Target, a bacterial putative repressor: MAKKTRHKGDEAGRPAKTLHVDAEHKAAVGRRLRRIEGQVRGIEQMIEEDRYCVDILTQIAAVHSGLRAVAKETLRHHLRHCVRDAMANDPGSLERTIEELLEVYHRVR

Starting nanobody: QVQLVETGGGLVQPGGSLRLSCTASGFISNIDYMTWYRQAPGKQRELVAVIFIVVDITNYTDSVRGRFTISRDNTKNMVYLQMNSLKPEDTAVYYCNVNSNDSWGQGTQVTVSS

The two are predicted to dock like this:
């Protein structure tokens, strides 16, 4: 999927210095999400086949675990970039940025 | 209310080492990250190192990267800063914090001087 587009509202001609790092992260998260997508389809099929409820719930728990791992990796990746850039360029905004990101993360855990 | 106590500062020669300790006490519901800052006379407090507990990563300001190591003791609400290869420009009062708490400790003085 080659859906690389600039965000609207970028006024300053943002450099593309992080494209390669973003691509590796995007590919790794994408592979994990595709696995989760298959697991969800498997749950749908188990329901259609009237499988035992404990087996279905166990598979649901596996999906939850996979999604939490995606959320954690998303946070880890963003904190690496955000903290490095902020510590180098704008240390005064760093704490606010960290707190806002963690607030969102706690809502999805 | 969180109470922060920094210890381990002192006077050392250039190239020396110090290990700072920080104890956090009081009511602490969730620790997401812990930080070390420093403030030299006449300068603003600056972030030196951070450890993100939630995702197990550390990061450092460029001037100390490779020389300082932040770590924690999971069982004691303690954070440490191992400072190696100290330079005169590392002279400052060092402060720790937990989740950017509004209250600060008294800090611990580090002086690097021949």
């Amino acid at each position: 999927m080659a859906k690389k587009t600039r965000h609207k509202g970028d006024e300053a001609g943002r450099p593309a210095k992080t494209l390669h790092v973003d691509a590796e992260h995007k590919a790794a998260v994408g592979r994990r999400l595709r696995r989760i997508e298959g697991q969800v389809r498997g749950i749908e099929q188990m329901i259609e086949e009237d499988r035992y409820c404990v087996d279905i719930l166990t598979q649901i728990a596996a999906v939850h675990s996979g999604l939490r791992a995606v959320a954690k990796e998303t946070l880890r990746h963003h904190l690496r970039h955000c903290v490095r850039d902020a510590m180098a360029n704008d240390p005064g905004s760093l704490e606010r940025t960290i707190e806002e990101l963690l607030e969102v993360y706690h809502r999805v855990r | 209310q969180v109470q922060l106590v920094e210890t381990g500062g002192g006077l050392v020669q250039p190239g020396g080492s110090l290990r700072l300790s920080c104890t956090a006490s009081g009511f602490i519901s969730n620790i997401d990250y812990m930080t070390w800052y420093r403030q030299a006379p006449g300068k603003q407090r600056e972030l030196v190192a951070v450890i993100f507990i939630v995702v197990d990563i550390t990061n450092y300001t460029d001037s100390v990267r490779g020389r300082f190591t932040i770590s924690r003791d999971n069982t004691k609400n303690m954070v440490y800063l191992q400072m190696n290869s100290l330079k005169p420009e590392d002279t400052a009062v060092y402060y720790c914090n937990v989740n950017s708490n509004d209250s600060w400790g008294q800090g611990t003085q580090v002086t690097v001087s021949s």

The site considered here was largely helical, running from Lys72 to Arg109 of the target. It included nonpolar residues such as Leu79, Val83, Met87, Ile98 and Leu102, the basic Lys72, Arg76 and Arg80, and the acidic Glu95 and Glu99. Nothing was measured: all structures and outcomes below were computed.

Residues were numbered sequentially along each chain, without an antibody scheme. Every substitution was made in the template, meaning the best nanobody so far. Initially this was the starting sequence, which the calculation could not place reliably on the target.

The first design had phenylalanine in place of Tyr33 in CDR1 and threonine in place of Val55 in CDR2, and it ranked lower than the template. One loop lost a hydroxyl and the other gained one. With the binding mode uncertain before and after, no contact could account for the drop.

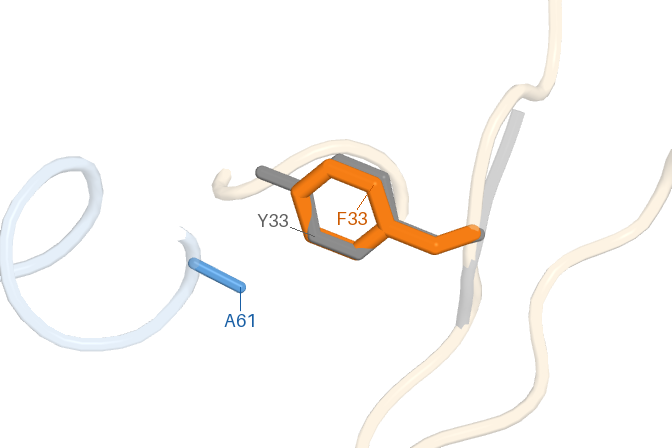
Phenylalanine in place of Tyr33, superposed near target Ala61, with the old side chain gray, the new one orange and the target blue. Each close-up shows one of several predicted models, with close polar atoms joined by dashes; some don't hold up in repeat predictions, and the text doesn't count them.

Asparagine in place of Asp32, tyrosine in place of Phe52 and arginine in place of Ser100 reduced predicted binding. These substitutions, one in each CDR, made the nanobody more positive and its ring at 52 more polar. Its position on the target remained unresolved.

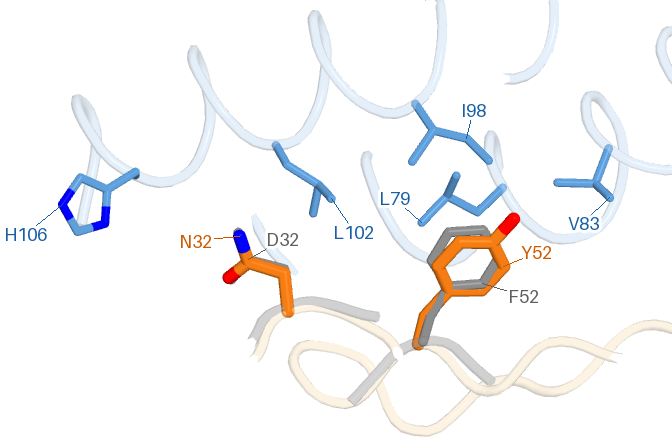
Tyrosine in place of Phe52 and asparagine in place of Asp32, with target Leu79, Val83, Ile98, Leu102 and His106.

With serine in place of Asn59, predicted binding was essentially unchanged. Exchanging one small polar side chain for another in CDR2 did not settle the complex, and the template was kept.

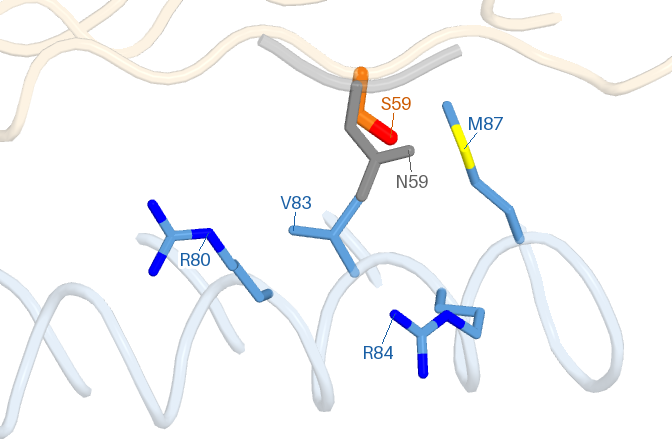
Serine in place of Asn59, with target Arg80, Val83, Arg84 and Met87.

A design with phenylalanine in place of Val50, isoleucine in place of Val55 and alanine in place of Ser100 was disfavored by the calculation. It added nonpolar bulk to CDR2 and took a hydroxyl from CDR3, but the greater hydrophobicity produced no dependable interface.

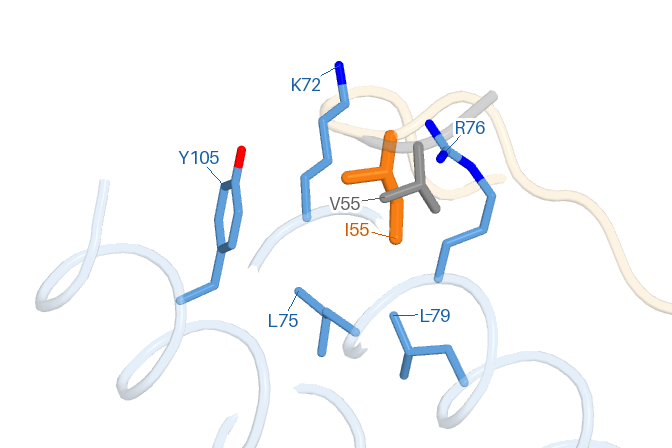
Isoleucine in place of Val55, with target Lys72, Leu75, Arg76, Leu79 and Tyr105.

Proline in place of Ile31, phenylalanine in place of Tyr33 and proline in place of Val54 together ranked lower. Prolines restrict the backbone and could have reshaped both CDR1 and CDR2, though the model was too uncertain to assign a cause.

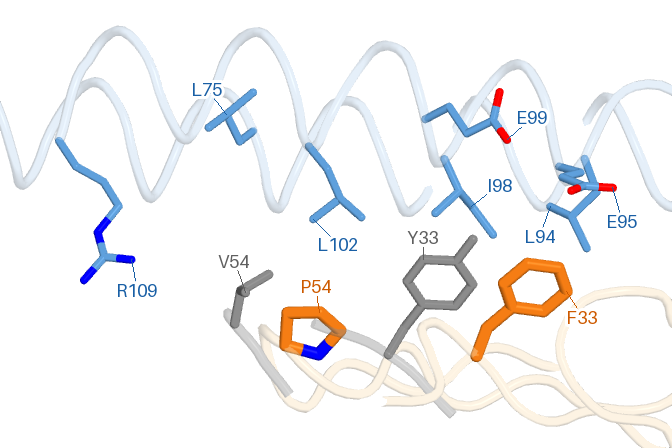
Phenylalanine in place of Tyr33 and proline in place of Val54, with target Leu75, Glu95, Ile98, Glu99 and Leu102.

Next came glutamine in place of Tyr33, asparagine in place of Asp56 and threonine in place of Ser100, which reduced predicted binding. CDR1 gave up an aromatic ring and CDR2 a negative charge. Again there were no trustworthy contacts to compare.

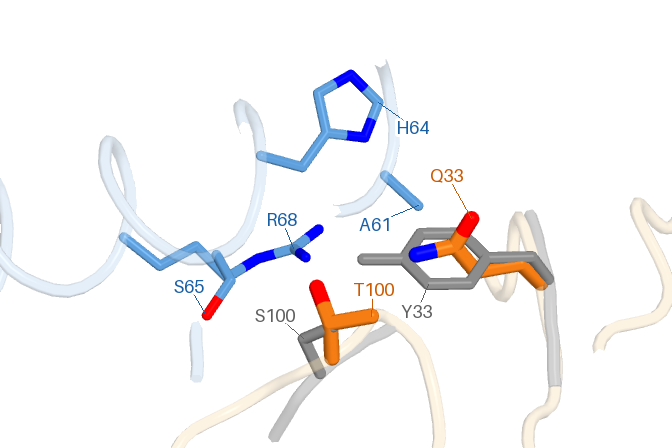
Glutamine in place of Tyr33 and threonine in place of Ser100, superposed near target Ala61, His64, Ser65 and Arg68.

The combination of tryptophan in place of Asp32, tyrosine in place of Phe52 and isoleucine in place of Val55 was disfavored. All three side chains grew, offering more surface to bury, yet the nanobody still found no definite orientation.

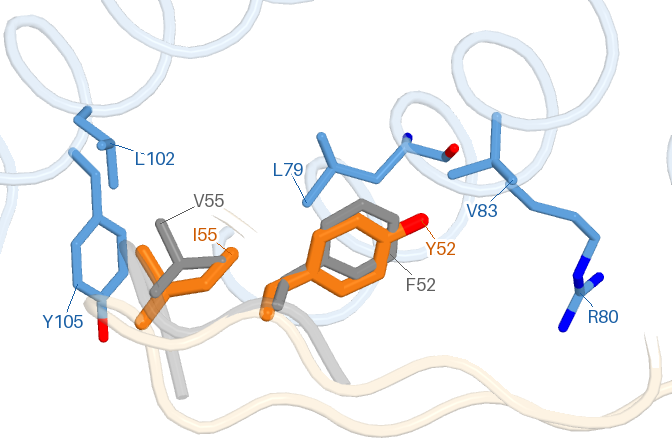
Isoleucine in place of Val55 and tyrosine in place of Phe52, superposed near target Leu79, Arg80, Val83, Leu102 and Tyr105.

With histidine in place of Tyr33 and alanine in place of Val55, the design ranked lower. Here both side chains shrank, and the placement stayed too doubtful to show which loss mattered.

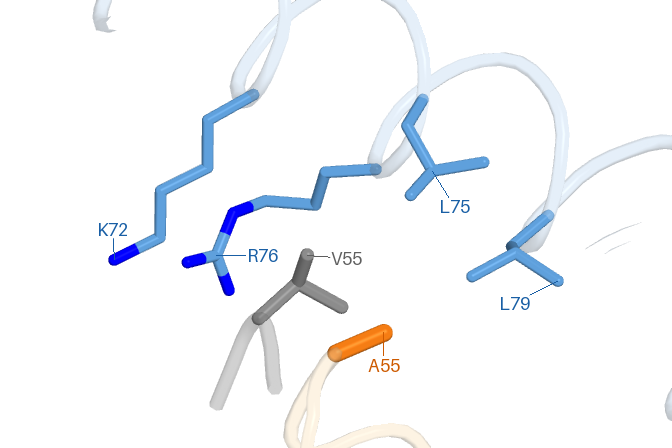
Alanine in place of Val55, with target Lys72, Leu75, Arg76 and Leu79.

Leucine in place of Asp32, leucine in place of Phe52 and tyrosine in place of Val55 left predicted binding about the same. CDR1 lost a charge, while CDR2 lost one ring and gained another. Opposing effects may have cancelled, but no clear complex emerged, and the starting sequence remained the template.

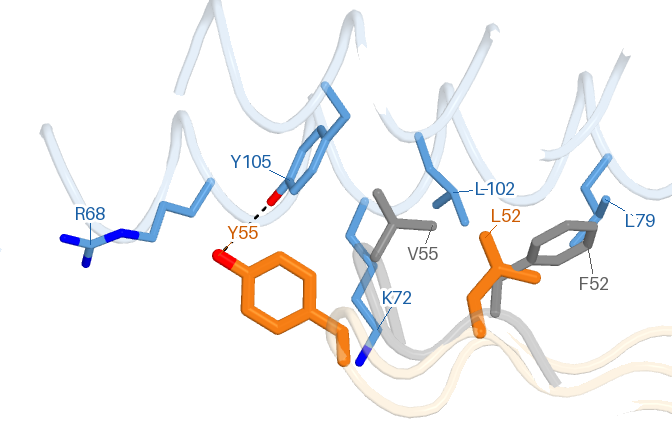
Tyrosine in place of Val55 and leucine in place of Phe52, superposed near target Arg68, Lys72, Leu79, Leu102 and Tyr105.

Isoleucine in place of Phe52 greatly improved predicted binding. The nanobody now took up a well-defined position, with Ile52 of CDR2 resting against target Leu79 and Ile98. A compact, beta-branched side chain probably fitted these aliphatic residues better than a broad, flat ring. Leucine had brought no such gain, perhaps because of its different branching or the two substitutions that accompanied it. This design became the template.

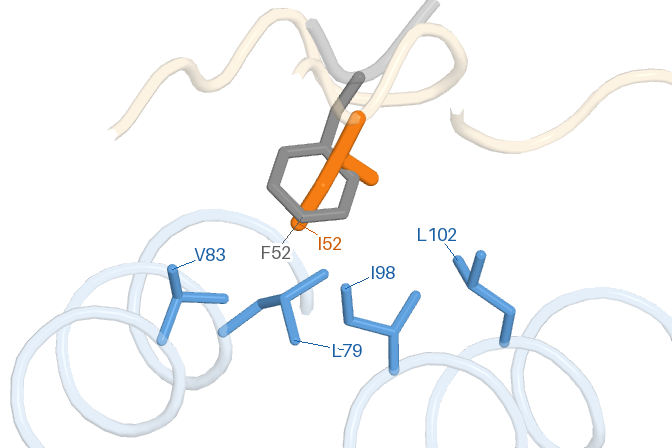
Isoleucine in place of Phe52, with target Leu79, Val83, Ile98 and Leu102.

A design carrying arginine in place of Asn59 and arginine in place of Asn97 ranked lower than the new template. In CDR3, Asn97 had made no consistent contact, whereas Arg97 formed a salt bridge with target Glu95. In CDR2, Arg59 kept the asparagine's contacts with target Val83 and Met87 but brought a positive charge close to target Arg80. Elsewhere, binder Val54 lost contact with target Leu102, and binder Ser100 traded its hydrogen bond to Glu95 for a backbone hydrogen bond with Glu99. Repulsion or these shifts may have outweighed the salt bridge, but neither arginine was tested alone.

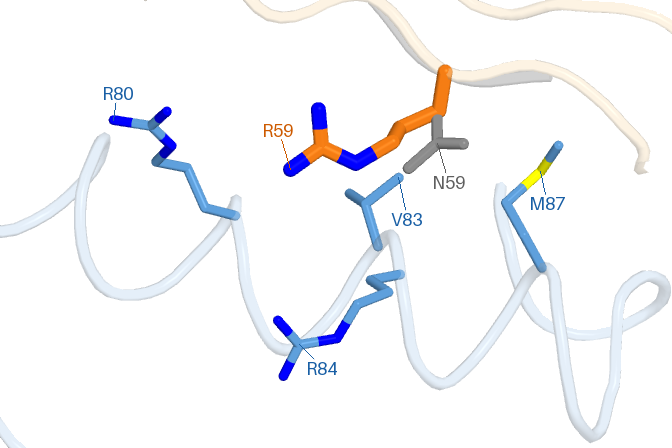
Arginine in place of Asn59, with target Arg80, Val83, Arg84 and Met87.

Lysine in place of Tyr33 with tryptophan in place of Val55 sharply reduced predicted binding. In the template, Tyr33 lay against target Glu95, Ile98 and Glu99 and hydrogen bonded to the last. Val55 touched target Leu75 and Arg76, with a backbone hydrogen bond to the arginine. The variant could no longer be placed reliably. Lysine might seem suited to the two glutamates, but it lacks the ring's packing surface, and tryptophan may have been too large for the valine's space. Either could have been responsible.

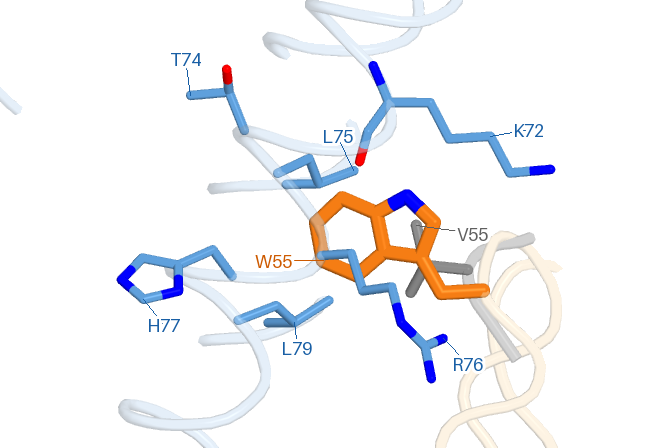
Tryptophan in place of Val55, superposed near target Lys72, Leu75, Arg76 and Leu79.

Leucine in place of Thr35, proline in place of Val54 and arginine in place of Asn97 were together favored by the calculation. In CDR1, Thr35 had only grazed target Glu95, and the longer leucine made firmer contact. Arg97 again supplied a salt bridge to that glutamate. Pro54 lay against target Leu102 and Tyr105 as valine had, possibly while stiffening CDR2.

Beyond the substituted positions, binder Asp56 gained a salt bridge with target Lys72 and framework Leu47 reached target Pro91, while binder Tyr33 and Ser100 lost their hold on Glu95. Both Pro54 and Arg97 had appeared in lower-ranking designs, so the credit could go only to the combination. All three substitutions entered the template.

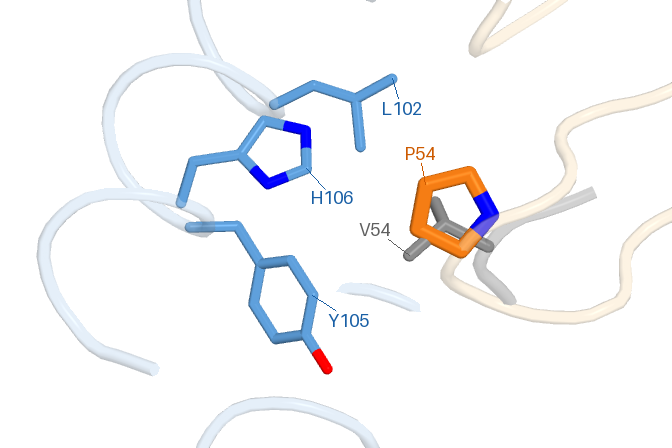
Proline in place of Val54, with target Leu102, Tyr105 and His106.

Phenylalanine in place of Ile52, a return to the starting residue, ranked far lower. Isoleucine had been touching target Leu79, Ile98 and Leu102, and the ring kept Leu79 and Ile98 but not Leu102. Binder Pro54 also lost Leu102, the salt bridge from binder Asp56 to Lys72 broke, and binder Leu47 left Pro91. New contacts from binder Asp32, Tyr33 and Val55 to target His106, Leu102 and Lys72, respectively, did not compensate. The ring seemed to alter how the whole nanobody sat, and isoleucine had now been strongly preferred in two backgrounds.

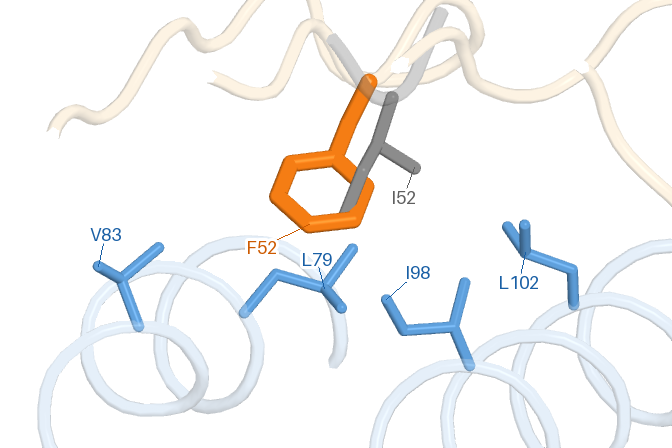
Phenylalanine in place of Ile52, with target Leu79, Val83, Ile98 and Leu102.

With alanine in place of Pro54, isoleucine in place of Val55 and aspartate in place of Ser100, predicted binding was reduced. The small alanine scarcely reached target Leu102 and Tyr105, where proline had rested. Ile55 kept the valine's interactions and added target Lys72, Leu79 and Tyr105. Asp100, like the serine, made only marginal contact, but it put a negative charge near target Glu99. The Asp56 salt bridge to target Lys72 and the Leu47 contact with target Pro91 disappeared. Wider contact at 55 apparently did not offset the other changes.

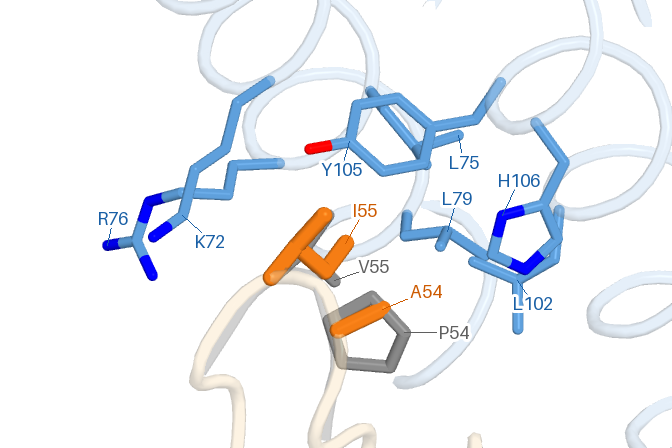
Isoleucine in place of Val55 and alanine in place of Pro54, with target Lys72, Leu75, Arg76, Leu79, Leu102 and Tyr105.

Tryptophan in place of Asp32 was disfavored. The aspartate had touched target Leu102 and hydrogen bonded to His106. Tryptophan spread across target Leu102, Glu103 and His106 but made no such bond. Since this was the only substitution, it suggested that a specific polar interaction was worth more here than a larger contact surface.

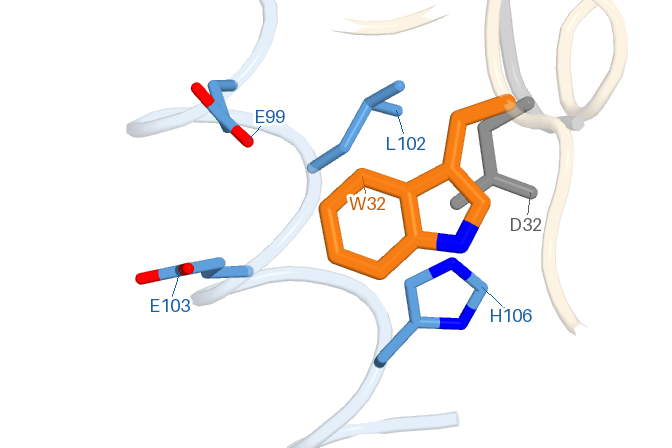
Tryptophan in place of Asp32, with target Glu99, Leu102, Glu103 and His106.

The design with isoleucine in place of Tyr33 ranked lower. Tyrosine had combined packing against target Ile98 with a hydrogen bond to Glu99. Isoleucine touched Ile98, Glu99 and Leu102 but had no polar group to offer the carboxylate. Tyrosine's ring and hydroxyl probably suited this boundary between nonpolar and acidic surface better.

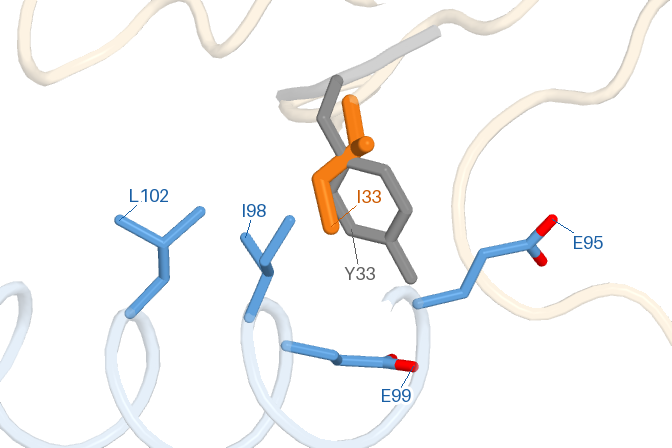
Isoleucine in place of Tyr33, with target Glu95, Ile98, Glu99 and Leu102.

Serine in place of Asp32, serine in place of Ile52 and histidine in place of Arg97 greatly reduced predicted binding, and the complex became ill-defined. The original residues had provided the hydrogen bond to target His106, the packing against target Leu79, Ile98 and Leu102, and the salt bridge to target Glu95. Serine is small and polar for that hydrophobic patch, and histidine is shorter than arginine and mostly neutral. Position 52 was a plausible cause given its sensitivity, but the effects were not separated.

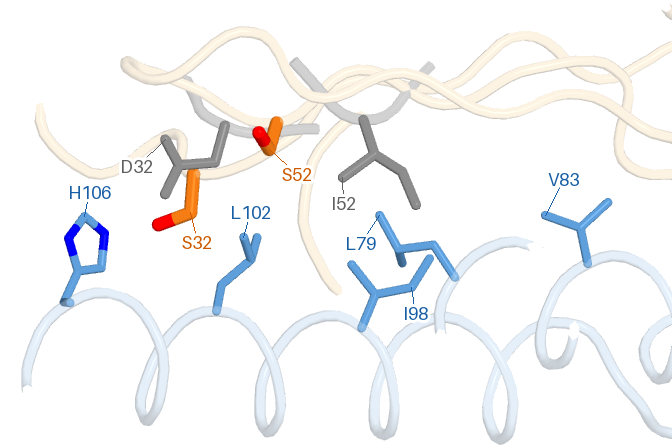
Serine in place of both Ile52 and Asp32, with target Leu79, Val83, Ile98, Leu102 and His106.

Leucine in place of Ile57 with arginine in place of Asn59 improved predicted binding. Leu57 met the same target residues as isoleucine: Arg76, Leu79 and Arg80. Where Asn59 had touched target Val83 and Met87, Arg59 lay against Val83 and Arg80, despite the like charge. Nearby in CDR2, Val55 gained contact with target Lys72 and Tyr105 and Asp56 packed against Lys72, while framework Leu47 lost target Pro91.

Leucine's different branching may have let the loop settle more closely, although the contacts did not establish which substitution helped. Arg59 had now approached target Arg80 in both a favored and a disfavored design, so that proximity alone did not decide the ranking. Both substitutions were kept.

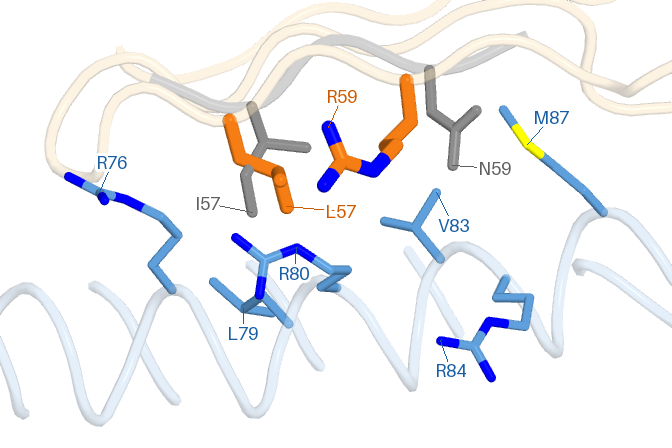
Leucine in place of Ile57 and arginine in place of Asn59, with target Arg76, Leu79, Arg80, Val83 and Met87.

This design was the best overall, ranking far higher than the starting nanobody, with a confidently predicted interface. It carried the new residues Leu35, Ile52, Pro54, Leu57, Arg59 and Arg97.

Final nanobody: QVQLVETGGGLVQPGGSLRLSCTASGFISNIDYMLWYRQAPGKQRELVAVIIIPVDLTRYTDSVRGRFTISRDNTKNMVYLQMNSLKPEDTAVYYCRVNSNDSWGQGTQVTVSS

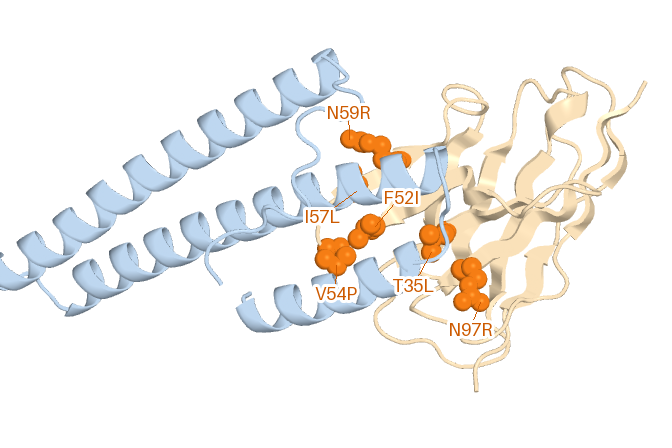
The whole final complex, with the target pale blue, the nanobody pale orange and the side chains that differ from the start as orange spheres.

Taken together, the predictions favored a binder that covered the target's hydrophobic patch with compact aliphatic side chains from CDR2. The clearest preference was for isoleucine at 52, against target Leu79, Ile98 and Leu102. Around it, binder Pro54 met target Leu102 and Tyr105, Val55 and Leu57 lay along the target stretch from Lys72 to Arg80, and Val50 and Arg59 covered target Val83. Framework Leu47 and Thr61 extended the interface to target Met87.

At the rim, the calculation favored polar partners: binder Asp32 for target His106, Asp56 for target Lys72, Ser100 for target Glu99, and Arg97 and Tyr37 for target Glu95, with binder Leu35 alongside. Tyrosine was preferred at 33, where it finally rested on target Ile98 and Leu102, although its earlier hydrogen bond was no longer evident. The residues at 35, 54, 57, 59 and 97 were supported only in combination. The predictions argued most directly against phenylalanine at 52, tryptophan at 32 and isoleucine at 33, and no design that replaced Tyr33 or Val55 ranked higher. Touching more of the target was not enough to improve predicted binding when it cost a hydrogen bond or disturbed neighboring contacts.